Biochemist: The target is large ribosomal subunit protein uL29.

Target sequence: MALDKIQNLSDGELKTEEAKAAEQLFRLRFQQGLGNNEGVKNIRGLRKDVARIKTLESQRRLGIAKAPTETDAPTTKKKAKKG

Starting minibinder: PSAMELMHAIFRTVMTILRTGEYRRGRRRVRRIVREVRRVPSPRPRRMAMLLARDILLLLNTLIEMQN

The predicted pose of the binder on its target:
């Protein structure tokens, strides 16, 4: 559970962490399908992490939560910048 | 096709996608495999394959969003 850590991440960093967690989920789930259950605990944790990340992304998009003031790119100069 | 064969097909599809970056094409292939997974008569193997597919669709959606 890295909930405190993800609250400080920029939107770009959140996406990167989401992709990392999703890739680990796939690898562990496949190992589980082959009969290797060593990572089952981690699967549950990673699914929760992904859900938390997705929720935070939605909250920021809806304006319920604010992204950190330190930007991952200089996009906060003015609202005129698009892309 | 058995549930095990379907799980291996999903795995191979994902490994190719991670190498080539063709995430949307791979998502389509996974969705096709899911249709066959739903026809697996044994509930435990069917459930296992469905969970694998769910996790892979999560990965693919995330990777697609990261492309742009």
């Amino acid at each position: 559970m890295a909930l405190d850590k993800i609250q400080n991440l920029s939107d770009g960093e959140l996406k990167t962490e989401e992709a990392k967690a999703a890739e680990q989920l796939f690898r562990l789930r496949f190992q589980q399908g082959l009969g290797n259950n060593e990572g089952v605990k981690n699967i549950r944790g990673l699914r929760k992490d992904v859900a938390r990340i997705k929720t935070l992304e939605s909250q920021r998009r809806l304006g319920i939560a604010k992204a950190p003031t330190e930007t991952d790119a200089p996009t906060t100069k003015k609202k005129a910048k698009k892309g | 096709p058995s549930a095990m064969e379907l799980m291996h097909a999903i795995f191979r599809t994902v490994m190719t996608i991670l190498r080539t970056g063709e995430y949307r094409r791979g998502r389509r292939r996974v969705r096709r495999i899911v249709r066959e997974v739903r026809r697996v008569p044994s509930p435990r193997p069917r459930r296992m394959a469905m969970l694998l597919a769910r996790d892979i669709l999560l990965l693919l959606n995330t990777l697609i969003e990261m492309q742009n």

Structural biologist: Every structure and effect we discuss is a computed prediction, not a measurement.

Biochemist: The first candidate makes the binder substitutions Phe11→Tyr and Met66→Asp. Phe11 rests against target Phe26 and Phe30, and Met66 against target Lys15. Should it bind worse than the start?

Structural biologist: Yes, it is predicted to bind worse, so the start remains the baseline. No reliable pose emerges, though added polarity at two packing sites may be the cost.

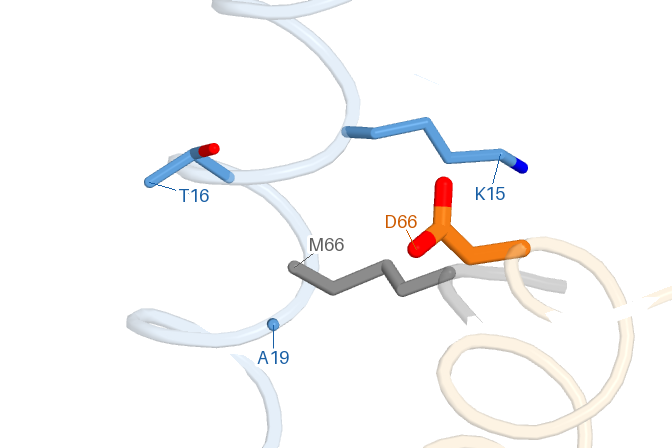
Met66→Asp, overlaid on the baseline pose near target Lys15, Thr16 and Ala19, with the old side chain gray, the new orange and target residues blue. The close-ups each come from a single predicted structure, whose polar contacts are dashed; some don't hold up in repeat predictions, and the text doesn't count them.

Biochemist: Met7 touches target Gly33, and Leu63 grazes target Ala19. What do Met7→Val, Phe11→Ile and Leu63→Val do to affinity?

Structural biologist: They sharply reduce predicted affinity. The new contacts are uncertain, but all three replacements are smaller and beta-branched, which could weaken both packing and the binder's helices.

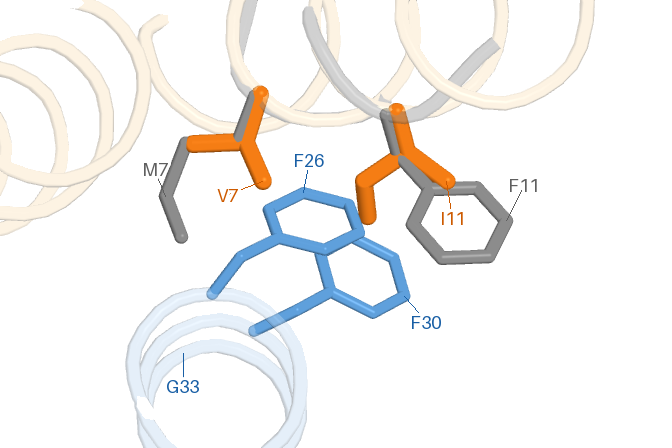
Phe11→Ile and Met7→Val, overlaid on the baseline pose near target Phe26, Phe30 and Gly33.

Biochemist: Val14 meets target Phe26; Leu58 meets target Ala22, Val50 and Lys54; Leu59 meets target Ala22 and Glu23. Are Val14→Ala, Leu58→Tyr and Leu59→Asp bad news?

Structural biologist: Yes, very bad news for predicted binding. The binder cannot be placed with confidence. Aspartate near target Glu23 might be repelled, but its effect isn't separable from the others.

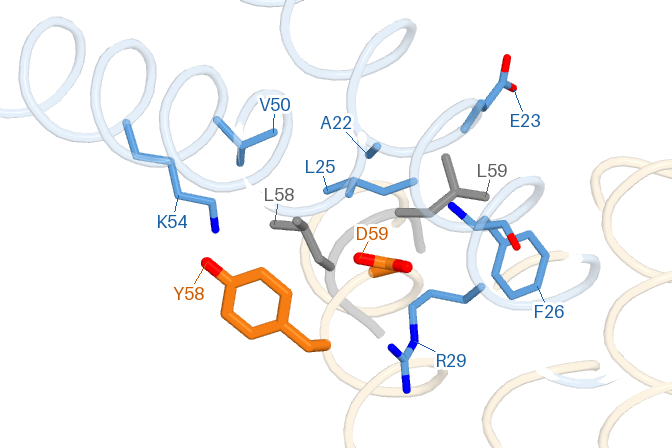
Leu59→Asp and Leu58→Tyr, with target Ala22, Glu23, Val50 and Lys54.

Biochemist: Met4 only brushes target Gly33, as Leu63 does target Ala19. Would Met4→Trp with Leu63→Phe be a gain or a loss?

Structural biologist: A large predicted loss, with no dependable pose to explain it. Light contact may not mean there is room for a ring.

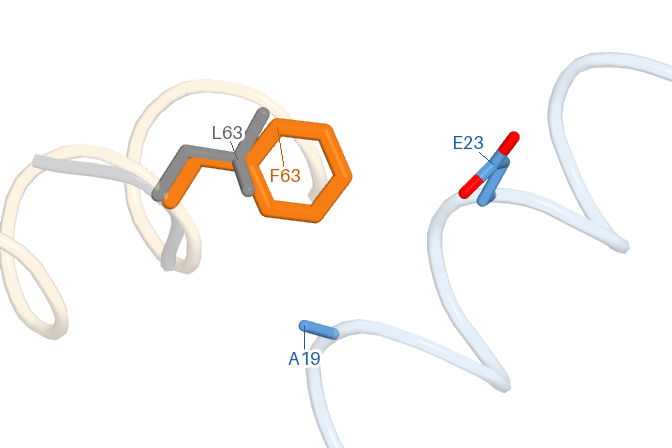
Leu63→Phe, overlaid on the baseline pose near target Ala19 and Glu23.

Biochemist: Leu51 lies against target Arg29, and Ile56 against target Phe26. Would you expect Leu51→Glu, Ile56→Val and Leu58→Met, all in the binder's third helix, to destabilise the complex?

Structural biologist: No, the modelled complex is greatly stabilised, and this becomes the baseline. Glu51 adds a salt bridge to target Arg29, Val56 still reaches target Phe26, and Met58 keeps target Val50 and Lys54 but loses Ala22. A smaller residue at 56 may accommodate the target's ring better, though no substitution is isolated.

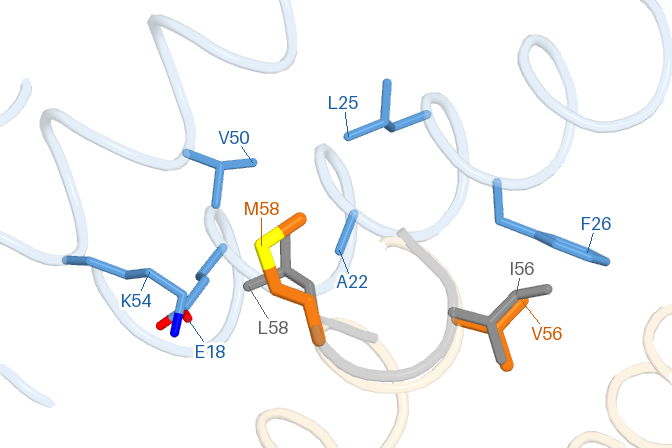
Leu58→Met and Ile56→Val, with target Ala22, Phe26, Val50 and Lys54.

Biochemist: Starting from those contacts, in which direction do Val56→Ala and Met58→Leu push binding?

Structural biologist: Upward, in the prediction, and both carry forward. Ala56 still touches target Phe26, which now also meets binder Ile10 and Asp55, while Leu58 regains target Ala22. Perhaps alanine lets the ring settle deeper between the first and third helices, though the restored leucine could also contribute.

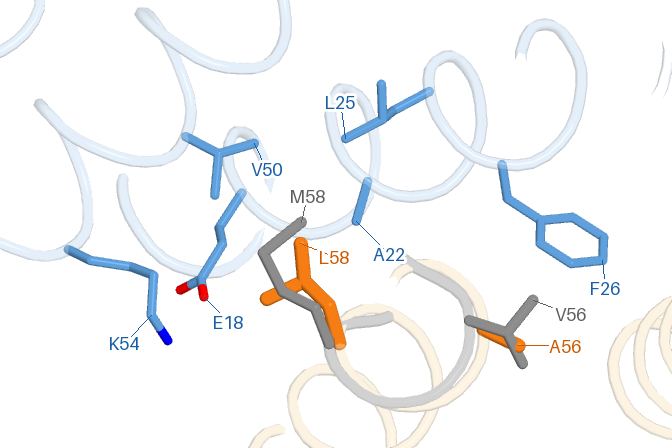
Met58→Leu and Val56→Ala, with target Ala22, Phe26, Val50 and Lys54.

Biochemist: Met7 now grazes target Phe30 and Gly33. Thr62 sits against target Glu18 and Ala19, hydrogen-bonding to the glutamate. Should a candidate with Met7→Asp, Ala56→Met and Thr62→Phe bind worse than the baseline?

Structural biologist: Yes, it is expected to bind far worse. There is no trustworthy pose, but methionine may fill the space target Phe26 needs, and the other substitutions could add to the damage.

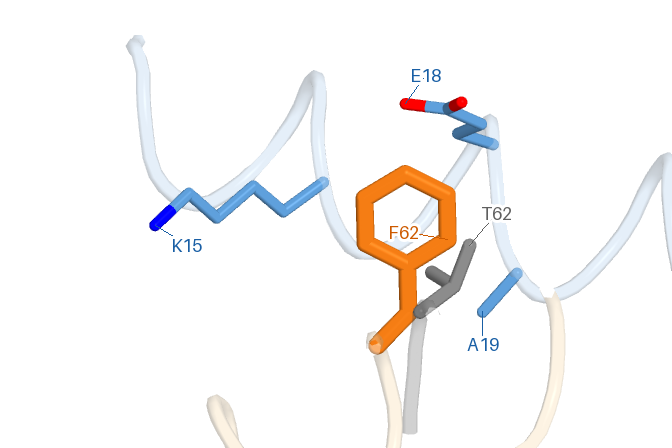
Thr62→Phe, with target Lys15, Glu18 and Ala19.

Biochemist: Leu52 contacts target Phe26, Arg29 and Phe30, sharing Phe26 with binder Ala56. What do Leu52→Met and Ala56→Gln do to affinity?

Structural biologist: Computed affinity falls steeply, and the contacts are unresolved. Position 56 has again grown, which fits crowding without proving it.

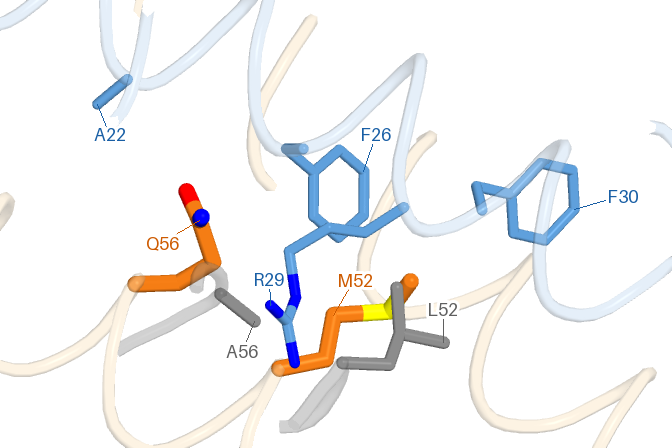
Leu52→Met and Ala56→Gln, with target Phe26, Arg29 and Phe30.

Biochemist: In the binder's first helix, His8 touches target Phe30, and Phe11 spans target Phe26 and Phe30. Are His8→Glu and Phe11→Val bad news?

Structural biologist: Yes, predicted binding weakens. Glu8 makes no lasting contact, and Val11 reaches only target Phe30. The two target rings probably lose useful cover.

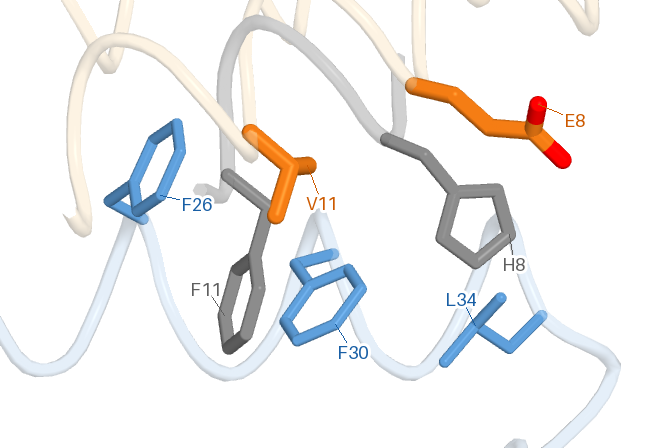
Phe11→Val and His8→Glu, with target Phe26, Phe30 and Leu34.

Biochemist: Glu51 has its salt bridge to target Arg29, and Thr62 its hydrogen bond to target Glu18. Would Glu51→Leu with Thr62→Ile be a gain or a loss?

Structural biologist: A predicted gain, giving a new baseline. Both polar bonds go, but Leu51 still lies along target Arg29, and Ile62 against target Glu18 and Ala19. Charged side chains have nonpolar stems, and covering those may be worth more here than bonds that compete with water. Either substitution could be responsible.

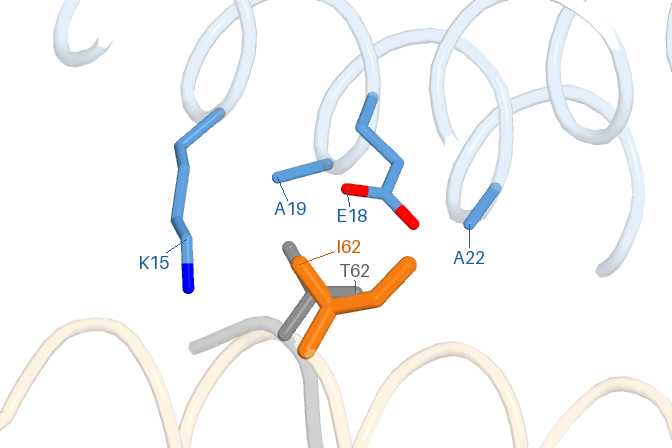
Thr62→Ile, with target Lys15, Glu18, Ala19 and Ala22.

Biochemist: Leu58 now sits on target Ala22 and Val50, Leu63 skims target Ala19, and Glu65 forms a salt bridge with target Lys15. Would you expect Leu58→Ile, Leu63→Phe and Glu65→Pro to destabilise the complex?

Structural biologist: Yes, severely, by the prediction. Phe63 packs against target Ala19, but Ile58 makes only glancing contacts, and target Lys15 loses both the salt bridge and binder Met66. Proline may distort the helix end, while isoleucine may fit less well than leucine.

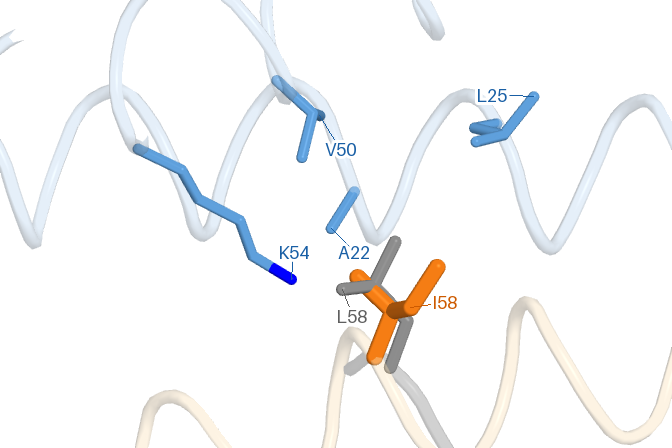
Leu58→Ile, with target Ala22, Leu25, Val50 and Lys54.

Biochemist: With Phe11 on the two target rings and Leu58 on target Ala22 and Val50, which way do Phe11→Leu and Leu58→Phe push binding?

Structural biologist: Downward, as modelled. Both keep their partners, and Phe58 adds target Lys54, so the contacts don't explain the drop.

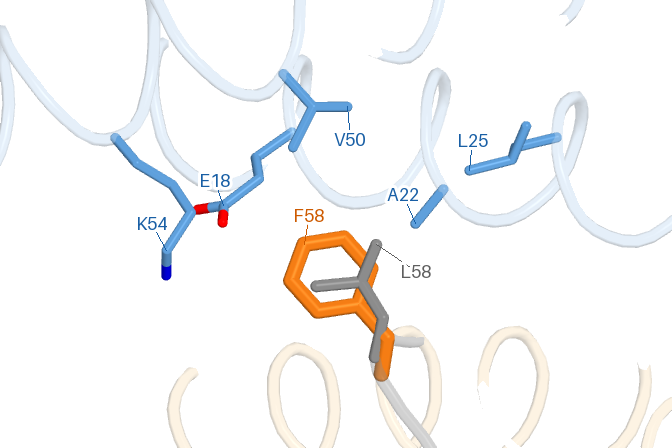
Leu58→Phe, with target Ala22, Leu25, Val50 and Lys54.

Biochemist: Met15, a helical turn from Phe11, touches target Phe26 and Arg27. Should a candidate with Phe11→His and Met15→Glu bind worse?

Structural biologist: No, predicted binding is about the same, and the baseline stays. His11 keeps both target rings, Glu15 has no stable partner, and binder Met4 loses target Leu34. Histidine's flat ring may stand in for phenylalanine, and Met15 appears dispensable in this combination.

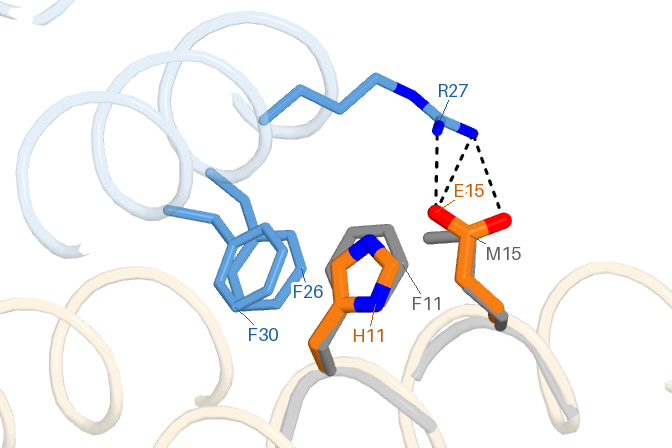
Phe11→His and Met15→Glu, with target Phe26, Arg27 and Phe30.

Biochemist: Glu5 makes no consistent contact, while His8 leans on target Phe30. What do Glu5→Gln and His8→Lys do to affinity?

Structural biologist: They leave predicted affinity about level, and neither is kept. Gln5 remains unengaged, and Lys8 still meets target Phe30, plausibly through its hydrocarbon stem.

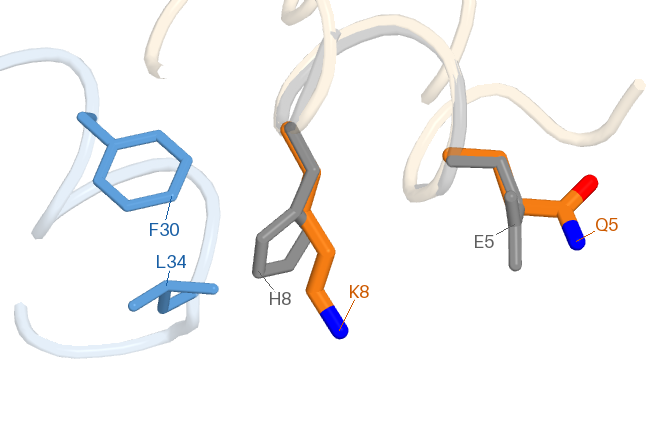
His8→Lys and Glu5→Gln, with target Phe30 and Leu34.

Biochemist: Val14 touches target Phe26, and Ile62 target Glu18 and Ala19. Asp55 lies against target Leu25 and Phe26 and forms a salt bridge with target Arg29. Are Val14→Ile, Asp55→Gln and Ile62→His bad news?

Structural biologist: Yes, predicted binding is much weaker. All three keep their neighbours, and His62 adds packing and a backbone hydrogen bond with target Lys15. But the salt bridge disappears, binder Leu51 loses target Arg29, and binder Leu58 loses target Ala22 and Val50. The lost charge or added bulk may unseat the third helix.

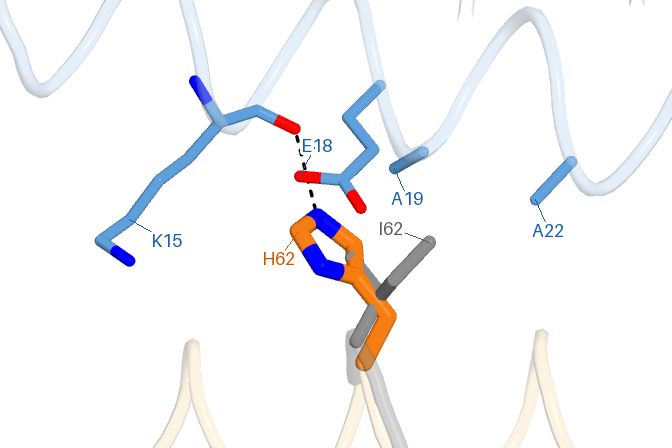
Ile62→His, with target Lys15, Glu18, Ala19 and Ala22.

Biochemist: Leu52 sits among target Phe26, Arg29 and Phe30, and Met66 beside target Lys15. Would Leu52→Phe with Met66→Gln be a gain or a loss?

Structural biologist: A predicted loss. Both keep their partners, and Gln66 hydrogen-bonds to the backbone of target Lys15. Target Phe30 gains binder Met7, while target Phe26 gains binder Leu59 but loses Ile10, Met15 and Asp55. The larger Phe52 may disturb the pocket around that ring.

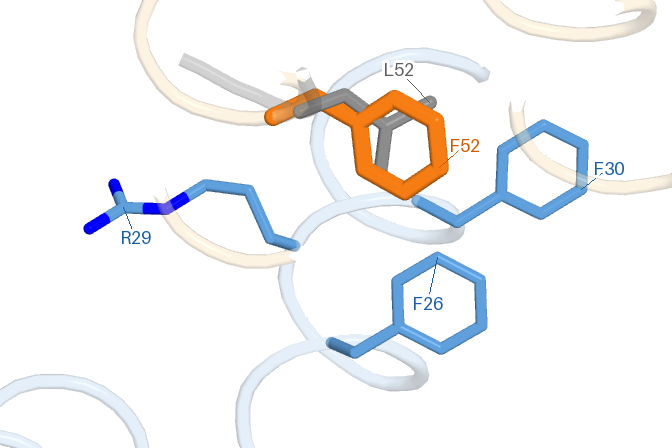
Leu52→Phe, with target Phe26, Arg29 and Phe30.

Biochemist: Which design comes out best overall?

Structural biologist: The baseline reached with Glu51→Leu and Thr62→Ile, which has a confidently modelled interface and is predicted to bind far better than the start. Positions 51 and 58 are back to leucine, so its net substitutions are Ile56→Ala and Thr62→Ile.

Its sequence: PSAMELMHAIFRTVMTILRTGEYRRGRRRVRRIVREVRRVPSPRPRRMAMLLARDALLLLNILIEMQN

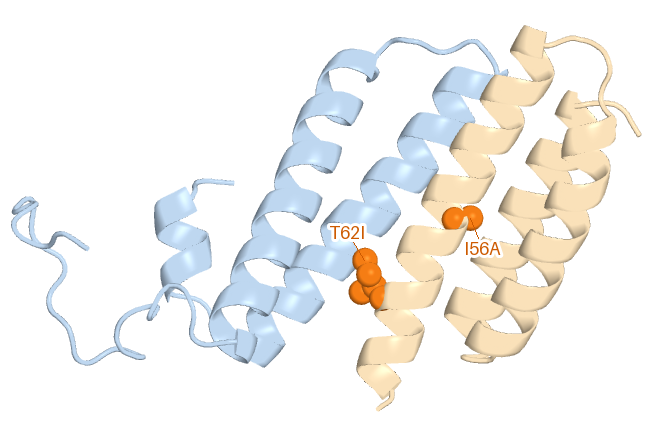
The final complex, with the target pale blue, the binder pale orange and side chains that differ from the start as orange spheres.

Biochemist: So what does this target want from a binder?

Structural biologist: The predictions favor a largely nonpolar pocket for target Phe26, with a small alanine at binder position 56 surrounded by Ile10, Phe11, Val14 and Leu52. Binder Phe11 and Leu52 also cover target Phe30. Along the third helix, they favor leucines at 51, 58 and 59 and isoleucine at 62, with Asp55 and Glu65 pairing with target Arg29 and Lys15. The first helix has some latitude, tolerating lysine at 8, or histidine at 11 alongside glutamate at 15.

Because the substitutions come in groups, the warnings are inferences. The predictions disfavor candidates with long side chains at 56, rings at 52, 58, 62 or 63, aliphatic residues or tyrosine at 11, aspartate at 59, a neutral residue at 55, or proline at 65.